Target, a DUF1488 domain-containing protein from Burkholderiaceae: MADTIEGIWVVHLDGHEAVKFGIKVDSVHHFCVVSKKVLHELSPSGGHKSDLVQEFEQHRELIYEKAAAAIRGGLRGEPLQLNAEVFAS

Starting antibody Fv: VH: EVQLVQSGAEVKKPGESLKISCKGSGYTFTDSLIGWVRQMPGKGLEWMGLIDVHDSNTEYSPSFQGQVTISADKSITTAYLQWSSLKASDTAMYYCARNDFWSPQFFPSWGQGTLVTVSS VL: DIVMTQTPLSSPVTLGQPASISCRSSQSLRFSDGKYLLSWLQQRPGQPPRLLIYEASKRASGVPDRFSGSGAGTDFTLKISRVEAEDVGVYYCMQTRYLPVTFGGGTKVEIK

A model of the two together, with the target as the first chain:
Amino acid sequence: MADTIEGIWVVHLDGHEAVKFGIKVDSVHHFCVVSKKVLHELSPSGGHKSDLVQEFEQHRELIYEKAAAAIRGGLRGEPLQLNAEVFAS
Amino acid sequence: EVQLVQSGAEVKKPGESLKISCKGSGYTFTDSLIGWVRQMPGKGLEWMGLIDVHDSNTEYSPSFQGQVTISADKSITTAYLQWSSLKASDTAMYYCARNDFWSPQFFPSWGQGTLVTVSS
Amino acid sequence: DIVMTQTPLSSPVTLGQPASISCRSSQSLRFSDGKYLLSWLQQRPGQPPRLLIYEASKRASGVPDRFSGSGAGTDFTLKISRVEAEDVGVYYCMQTRYLPVTFGGGTKVEIK
């Protein structure tokens, strides 16, 4: 199944950068956010020079899989917060 | 039909407050990013910032951060731009514009504009 | 902030002849999906801006096919194949790859 991540934006939430995006799971659209801190935790160790959108795209498939699993498992929010716990399993 | 209808022209003095409005219809308001654009007399366009109506998050251009407040009221499908203390340099045409978050088009819909004149 | 440089500043055109407007950005506008987040707006005298082109080359709904956009990276062009009287106005490029959103300085298209 092709992923349906859309509307990728770098935003500022509580003084910190994050990526907002839309996801379609089981024909339902969800607004999601993932912080810069969480994205960095997904990245290989060492320095990075890419922008946050590029870093998000490097993990696009993982983000979709974990977000979809969390949504099916009952995660709620407006927007959905994809914190570190979503990616720990 | 998507429509954005802005409040009427304003004539103000320096130091006064002002809140202008942008009322939307013909779409799901909570799917909207509503932006504000300034056009000073005889000049080009300047992006001031936007509000994501879904969660009320705002993003401001650095030039306008701390100078204006962007807000929305979901119950009446209206976005706002407000100043606590107007300056003569705030004299301009102000447009609201809308994205649907799920559409690739950026600002396909624009309000008619609100002329703000600030003079002593 | 991304600087958008637009040329020419003024484009007087004989009715029925083509017009071409250039826009250059200070950085690539390429998004992660390969699309270029560059739009063209038209502002007729006394009217609000109107979206013509998005994603560098896609026409917005209701925009005549005499308007076309092209380009990649940092260099973009809007063409009007046969200028009509209703095309008089100021044209702006707008980048939305990075915040803040920034515009070109505008190109005034006139019938000479």
């Amino acid at each position: 199944m092709a992923d349906t991540i859309e509307g990728i934006w770098v935003v500022h939430l509580d003084g910190h950068e994050a990526v907002k995006f839309g996801i379609k799971v089981d024909s339902v659209h969800h607004f999601c956010v993932v912080s810069k801190k969480v994205l960095h935790e997904l990245s290989p160790s060492g320095g990075h020079k890419s922008d946050l959108v590029q870093e998000f795209e490097q993990h696009r498939e993982l983000i979709y899989e974990k977000a979809a699993a969390a949504i099916r498992g009952g995660l709620r929010g407006e927007p959905l917060q994809l914190n570190a716990e979503v990616f720990a399993s | 039909e998507v429509q954005l209808v802005q409040s009427g022209a304003e004539v103000k003095k320096p130091g006064e407050s002002l809140k202008i409005s942008c009322k939307g219809s013909g779409y799901t308001f909570t799917d909207s990013l509503i932006g504000w654009v300034r056009q000073m007399p005889g000049k080009g366009l300047e992006w001031m910032g936007l509000i994501d109506v879904h969660d009320s998050n705002t993003e401001y251009s650095p030039s306008f951060q701390g100078q204006v407040t962007i807000s929305a009221d979901k119950s009446i499908t209206t976005a706002y731009l407000q100043w606590s203390s107007l300056k003569a340099s705030d004299t301009a045409m102000y447009y609201c514009a809308r994205n649907d978050f799920w559409s690739p088009q950026f600002f396909p819909s624009w309000g008619q504009g609100t002329l703000v004149t600030v003079s002593s | 902030d991304i600087v958008m440089t637009q040329t020419p500043l003024s484009s007087p055109v004989t009715l029925g002849q083509p017009a071409s407007i250039s826009c250059r950005s200070s950085q690539s506008l390429r998004f992660s999906d390969g699309k270029y987040l560059l739009s063209w707006l038209q502002q007729r005298p006394g009217q609000p801006p109107r979206l013509l082109i998005y994603e560098a080359s896609k026409r917005a709904s209701g925009v005549p096919d005499r308007f076309s956009g092209s380009g990649a990276g940092t260099d973009f062009t809007l063409k009007i194949s046969r200028v009509e009287a209703e095309d008089v106005g100021v044209y702006y490029c707008m980048q939305t790859r990075y915040l803040p959103v920034t515009f070109g300085g505008g190109t005034k298209v006139e019938i000479k």

The site lies across the target's strands and the start of a helix. Heavy Leu33, Leu50 and Phe106 and light Leu99 surround target Trp9, while heavy Phe101 and Trp102 cover the patch around target Gly22 and Phe31. Salt bridges join heavy Asp52 and Asp55 to target Lys20, and light Arg97 to target Asp51. Numbering is sequential along each chain. All structures are modeled, and every statement about binding is a prediction drawn from them, not a measurement.

Heavy L50T shortens a CDR-H2 leucine that rests against target Trp9. From what the model says, the swap likely has little effect on binding, and the starting design stays. The threonine makes no lasting contact and light Leu99 also leaves Trp9, but heavy Phe101 now reaches that ring, which may compensate.

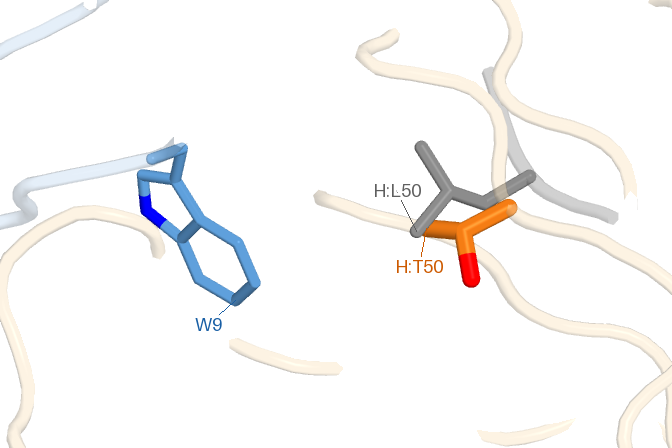
Heavy L50T beside target Trp9, with the old side chain gray, the new one orange and the target blue. Here and below, any dashes link polar atoms that lie close in one sampled model; the text goes by what most predictions agree on, which may be fewer bonds.

Heavy D55E lengthens the acid that pairs with target Lys20 and touches Pro79. This variant is predicted to bind the target worse and is set aside. The model cannot place it reliably, but since the charge is unchanged, side-chain length seems to matter here.

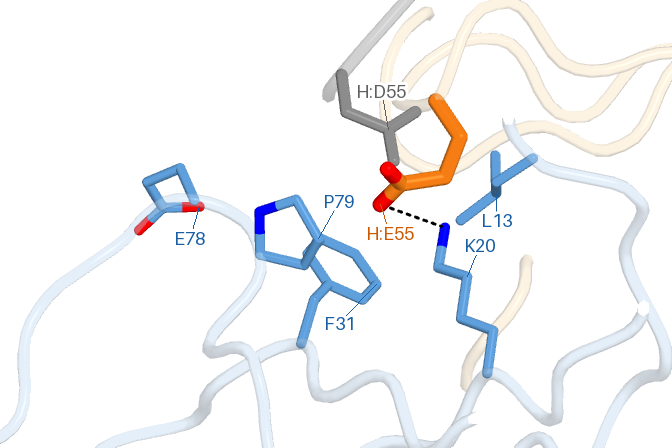
Heavy D55E with target Lys20, Glu78 and Pro79.

The next variant combines heavy D52T, heavy F101P and light S32T. The aspartate pairs with target Lys20, the phenylalanine covers target Gly7, Phe21, Gly22 and Phe31, and the serine hydrogen-bonds to target Glu57. The predicted effect, relative to the starting design, is a large reduction in binding. No dependable structure emerges. Losing a salt bridge and an aromatic ring could both hurt, but their shares cannot be separated.

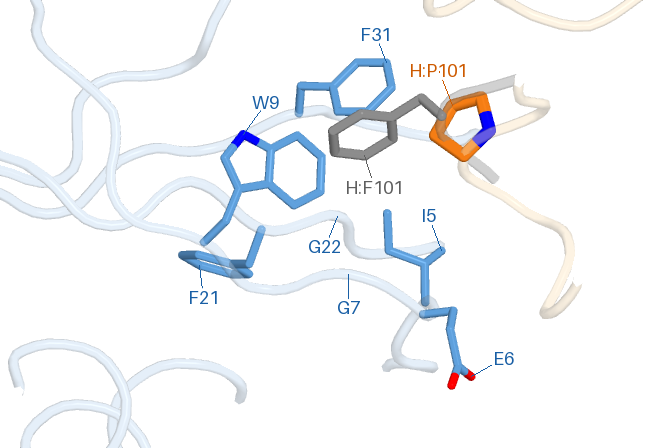
Heavy F101P among target Gly7, Phe21, Gly22 and Phe31.

Heavy E59K reverses the charge of a residue that touches target Val11 and hydrogen-bonds to the side chain and backbone of His12. Introducing it leaves predicted affinity about unchanged, so the glutamate stays. The binder shifts, with the lysine lying against target Trp9 and bonding to the Val10 backbone, while heavy His54 gains a hydrogen bond to target Lys20. One set of contacts apparently replaces another.

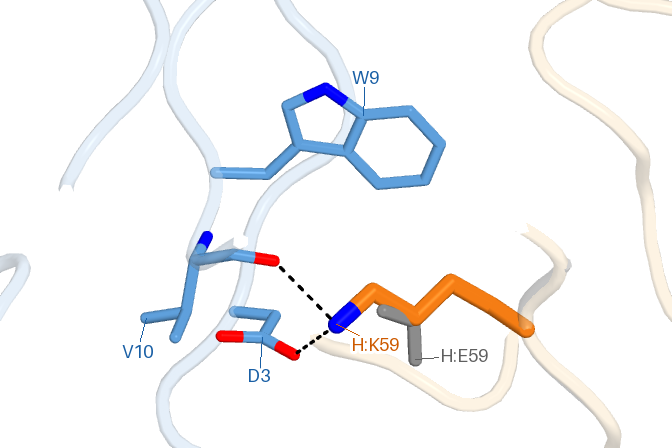
Heavy E59K near target Trp9 and Val10, with the old binder laid onto the new pose.

Heavy F101P is now joined by light T96I and L99Q in CDR-L3. The phenylalanine covers the patch around target Gly22, the threonine has no regular partner, and the leucine touches target Trp9. This variant is predicted to be a far worse binder than the starting design, and its placement is uncertain. Suspicion falls on the recurring proline, which removes the aromatic ring and constrains the backbone, though it is never tested alone.

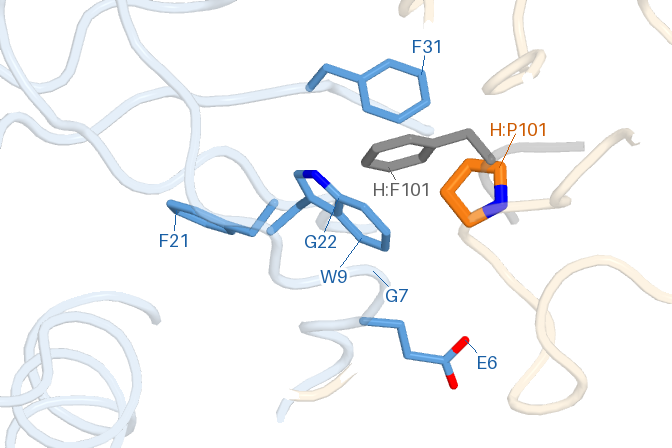
Heavy F101P with target Trp9, Phe21, Gly22 and Phe31.

Light S32I replaces the CDR-L1 serine that hydrogen-bonds to target Glu57. Under this swap, computed affinity moves upward, and the variant becomes the best design so far. The isoleucine lies against target Ile8, Val53 and Glu57. The added nonpolar contact plausibly outweighs both the lost hydrogen bond and a new, unfavorable approach of light Asp33 to Glu57.

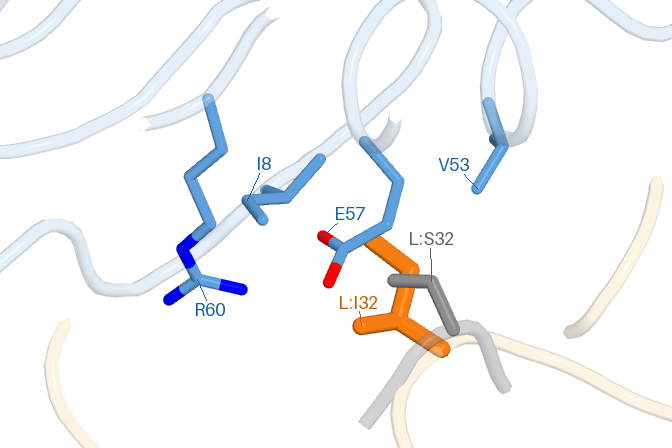
Light S32I with target Ile8, Val53 and Glu57.

Light R97L removes the arginine that pairs with target Asp51 and now also touches Val53. According to the model, this likely diminishes binding greatly, so the arginine stays. There is no reliable structure to inspect, but leucine cannot form the salt bridge, which suggests that this pair anchors CDR-L3.

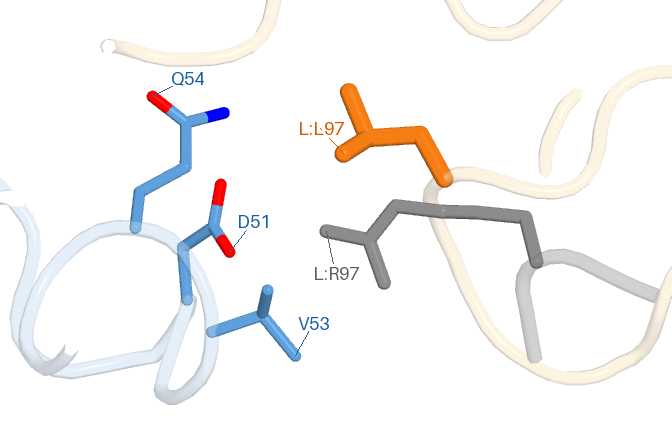
Light R97L with target Asp51, Val53 and Gln54.

Heavy D55I comes with light D33Y and Y98N. Heavy Asp55 contacts target Lys20 and Pro79, light Asp33 sits near target Glu57, and light Tyr98 has no steady partner. The variant is expected to bind worse than the best design so far. The new isoleucine touches Lys20 and Pro79 without a salt bridge, the new tyrosine hydrogen-bonds to target Arg60, and light Ile32 loses target Ile8 and Val53. Those losses may exceed the gain.

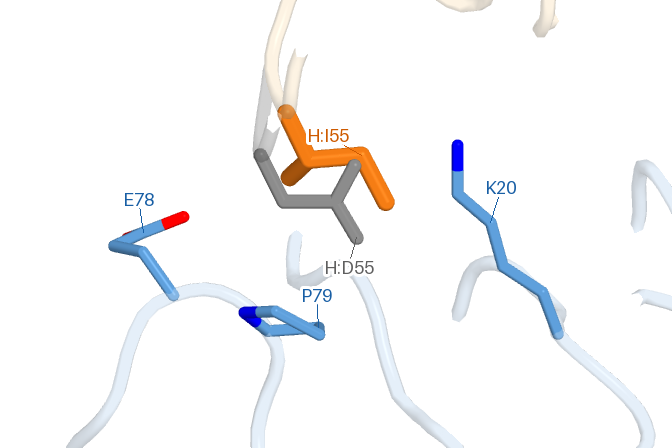
Heavy D55I with target Lys20, Glu78 and Pro79.

Another variant makes heavy H54F, heavy W102M and light I32F. The histidine touches target Phe31 and hydrogen-bonds to Glu78, the tryptophan covers target Glu6, Gly22, His29 and Phe31, and the isoleucine meets target Ile8, Val53 and Glu57. What these swaps do to predicted binding is reduce it sharply. The model finds no convincing arrangement, perhaps because several contact points are disturbed at once.

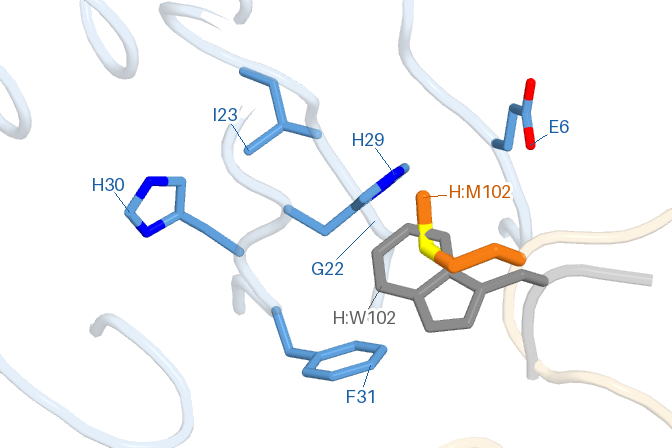
Heavy W102M with target Glu6, Gly22, His29 and Phe31.

Heavy H54V, D55Y and N57M all fall in CDR-H2, where the old residues respectively hydrogen-bond to target Glu78, pair with Lys20 and touch Leu13. Introducing them greatly decreases expected affinity, and they are dropped. The new contacts are uncertain, but the result suggests that this loop needs some of its polar groups to face the target's charges.

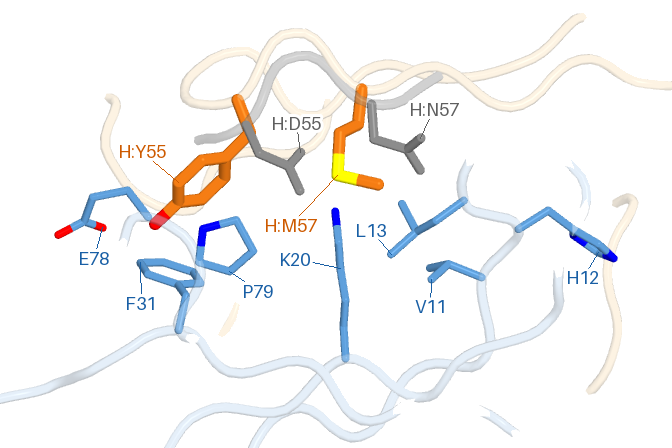
Heavy D55Y and N57M near target Leu13, Lys20 and Pro79, with the variant laid onto the earlier design's pose.

Heavy F101W is combined with light F31L and D33K. Heavy Phe101 covers target Gly7, Lys20, Phe21, Gly22 and Phe31, light Phe31 touches target Ile8 and Val53, and light Asp33 lies near target Glu57. The variant is modeled as a worse binder than the best design so far. The tryptophan gains target Trp9 but loses Gly22, the leucine only grazes Val53, and the lysine finds no partner. Thinner packing by CDR-L1 may outweigh any relief of charge repulsion.

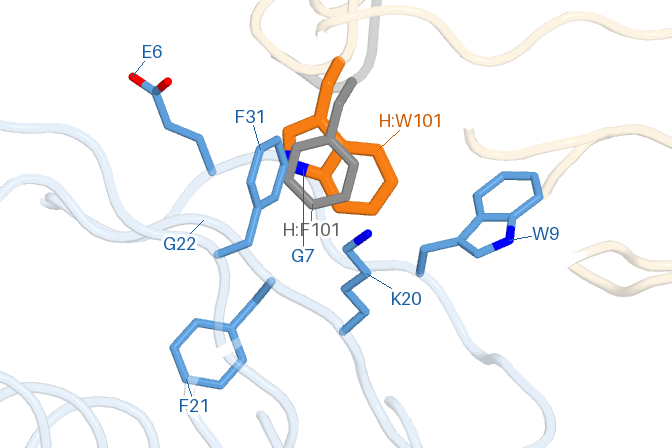
Heavy F101W with target Trp9, Lys20, Gly22 and Phe31.

Light I32K puts a charge where isoleucine meets target Ile8, Val53 and Glu57. Under this swap, predicted affinity moves downward, and isoleucine stays. The lysine forms a salt bridge with target Glu6, but leaves Ile8 and Val53 and comes close to the positive Arg60. Repulsion and lost nonpolar contact likely cost more than the bridge returns.

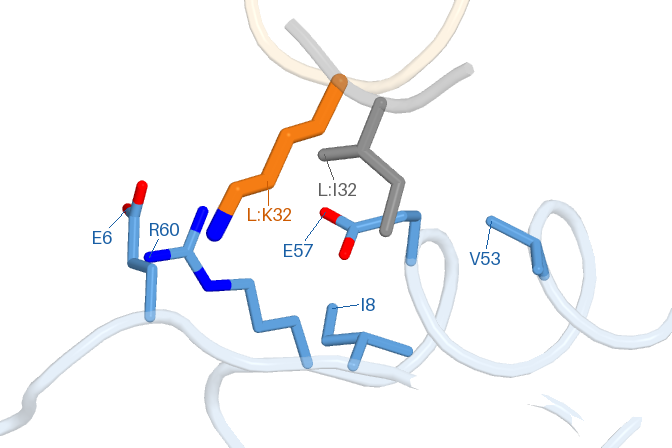
Light I32K with target Glu6, Glu57 and Arg60.

Heavy F101Y adds a hydroxyl to the ring lying over target Gly7, Lys20, Phe21, Gly22 and Phe31. The model indicates that this likely weakens binding severely, and it offers no trustworthy structure. The spot may be too snug for a ring extended by a polar tip. Phenylalanine stays.

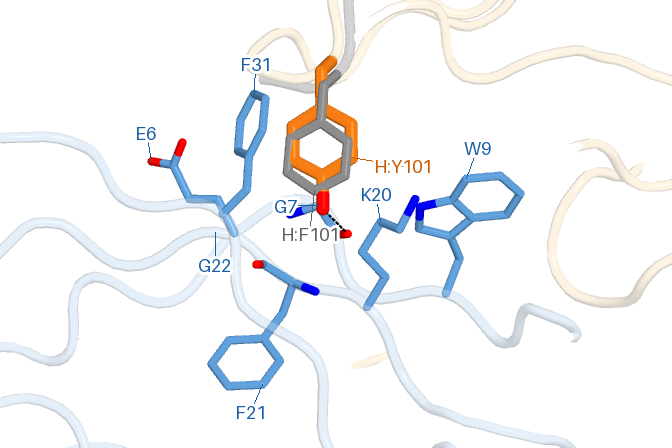
Heavy F101Y with target Gly7, Phe21, Gly22 and Phe31.

Light A60Y enlarges a CDR-L2 residue with no stable target contact. The variant is predicted to bind better and becomes the best design so far. The tyrosine does not reach the target either. Elsewhere, heavy Asn57 and the heavy Phe101 backbone gain hydrogen bonds to target His12 and Trp9 respectively, and heavy Asn99 meets Trp9, while some other packing is lost. Any effect seems indirect, and the contacts do not explain it.

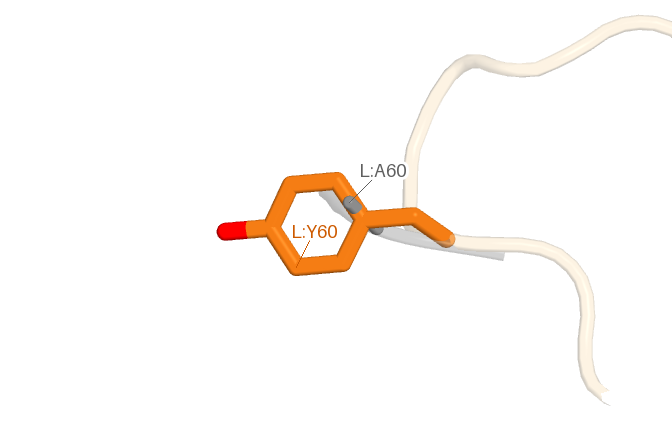
Light A60Y, with no target residue close enough to draw.

Heavy W102F and Q105L come with light Y98F. The tryptophan covers target Glu6, Gly22, His29 and Phe31, the glutamine touches target Trp9 and hydrogen-bonds to the Ile8 backbone, and the tyrosine brushes target Asp51. This variant is predicted to be a better binder than the best design so far, and it is kept. Heavy Phe102 retains the tryptophan's partners and adds target His30, heavy Leu105 stays against Trp9 without the hydrogen bond, and light Phe98 makes no lasting contact. Heavy Leu50 and light Leu99 return to Trp9. A more nonpolar enclosure of that ring may help, but no single swap can be credited.

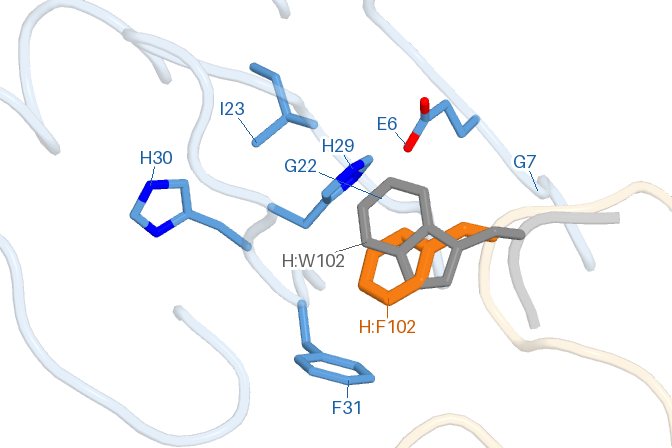
Heavy W102F with target Gly22, His29, His30 and Phe31.

The best design overall carries light S32I, A60Y and Y98F with heavy W102F and Q105L, and is predicted to bind far better than the start: VH: EVQLVQSGAEVKKPGESLKISCKGSGYTFTDSLIGWVRQMPGKGLEWMGLIDVHDSNTEYSPSFQGQVTISADKSITTAYLQWSSLKASDTAMYYCARNDFFSPLFFPSWGQGTLVTVSS VL: DIVMTQTPLSSPVTLGQPASISCRSSQSLRFIDGKYLLSWLQQRPGQPPRLLIYEASKRYSGVPDRFSGSGAGTDFTLKISRVEAEDVGVYYCMQTRFLPVTFGGGTKVEIK

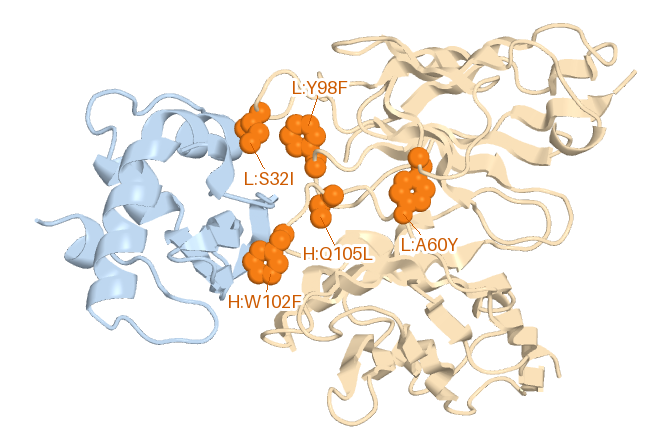
The final complex, with the target pale blue, the binder pale orange and side chains that differ from the start as orange spheres.

Against this target, the predictions favor a nonpolar center flanked by specific charge pairs. The center has phenylalanine at heavy 101, an aromatic ring at heavy 102, and leucines at heavy 33, 50 and 105 and light 99 around target Trp9. On one flank, aspartates at heavy 52 and 55 face target Lys20, and heavy His54 bonds to target Glu78. On the other, light Arg97 pairs with target Asp51, while light Phe31 and Ile32 lie against the helix. Tyrosine at light 60 is favored for unclear reasons, and heavy 50 and 59 tolerate the swaps tried.

The single swaps that the predictions disfavor are tyrosine at heavy 101, the longer acid at heavy 55, leucine at light 97 and lysine at light 32. Proline at heavy 101 and replacing the polar contacts of CDR-H2 with hydrophobic side chains also look costly, though that evidence comes only from combined swaps.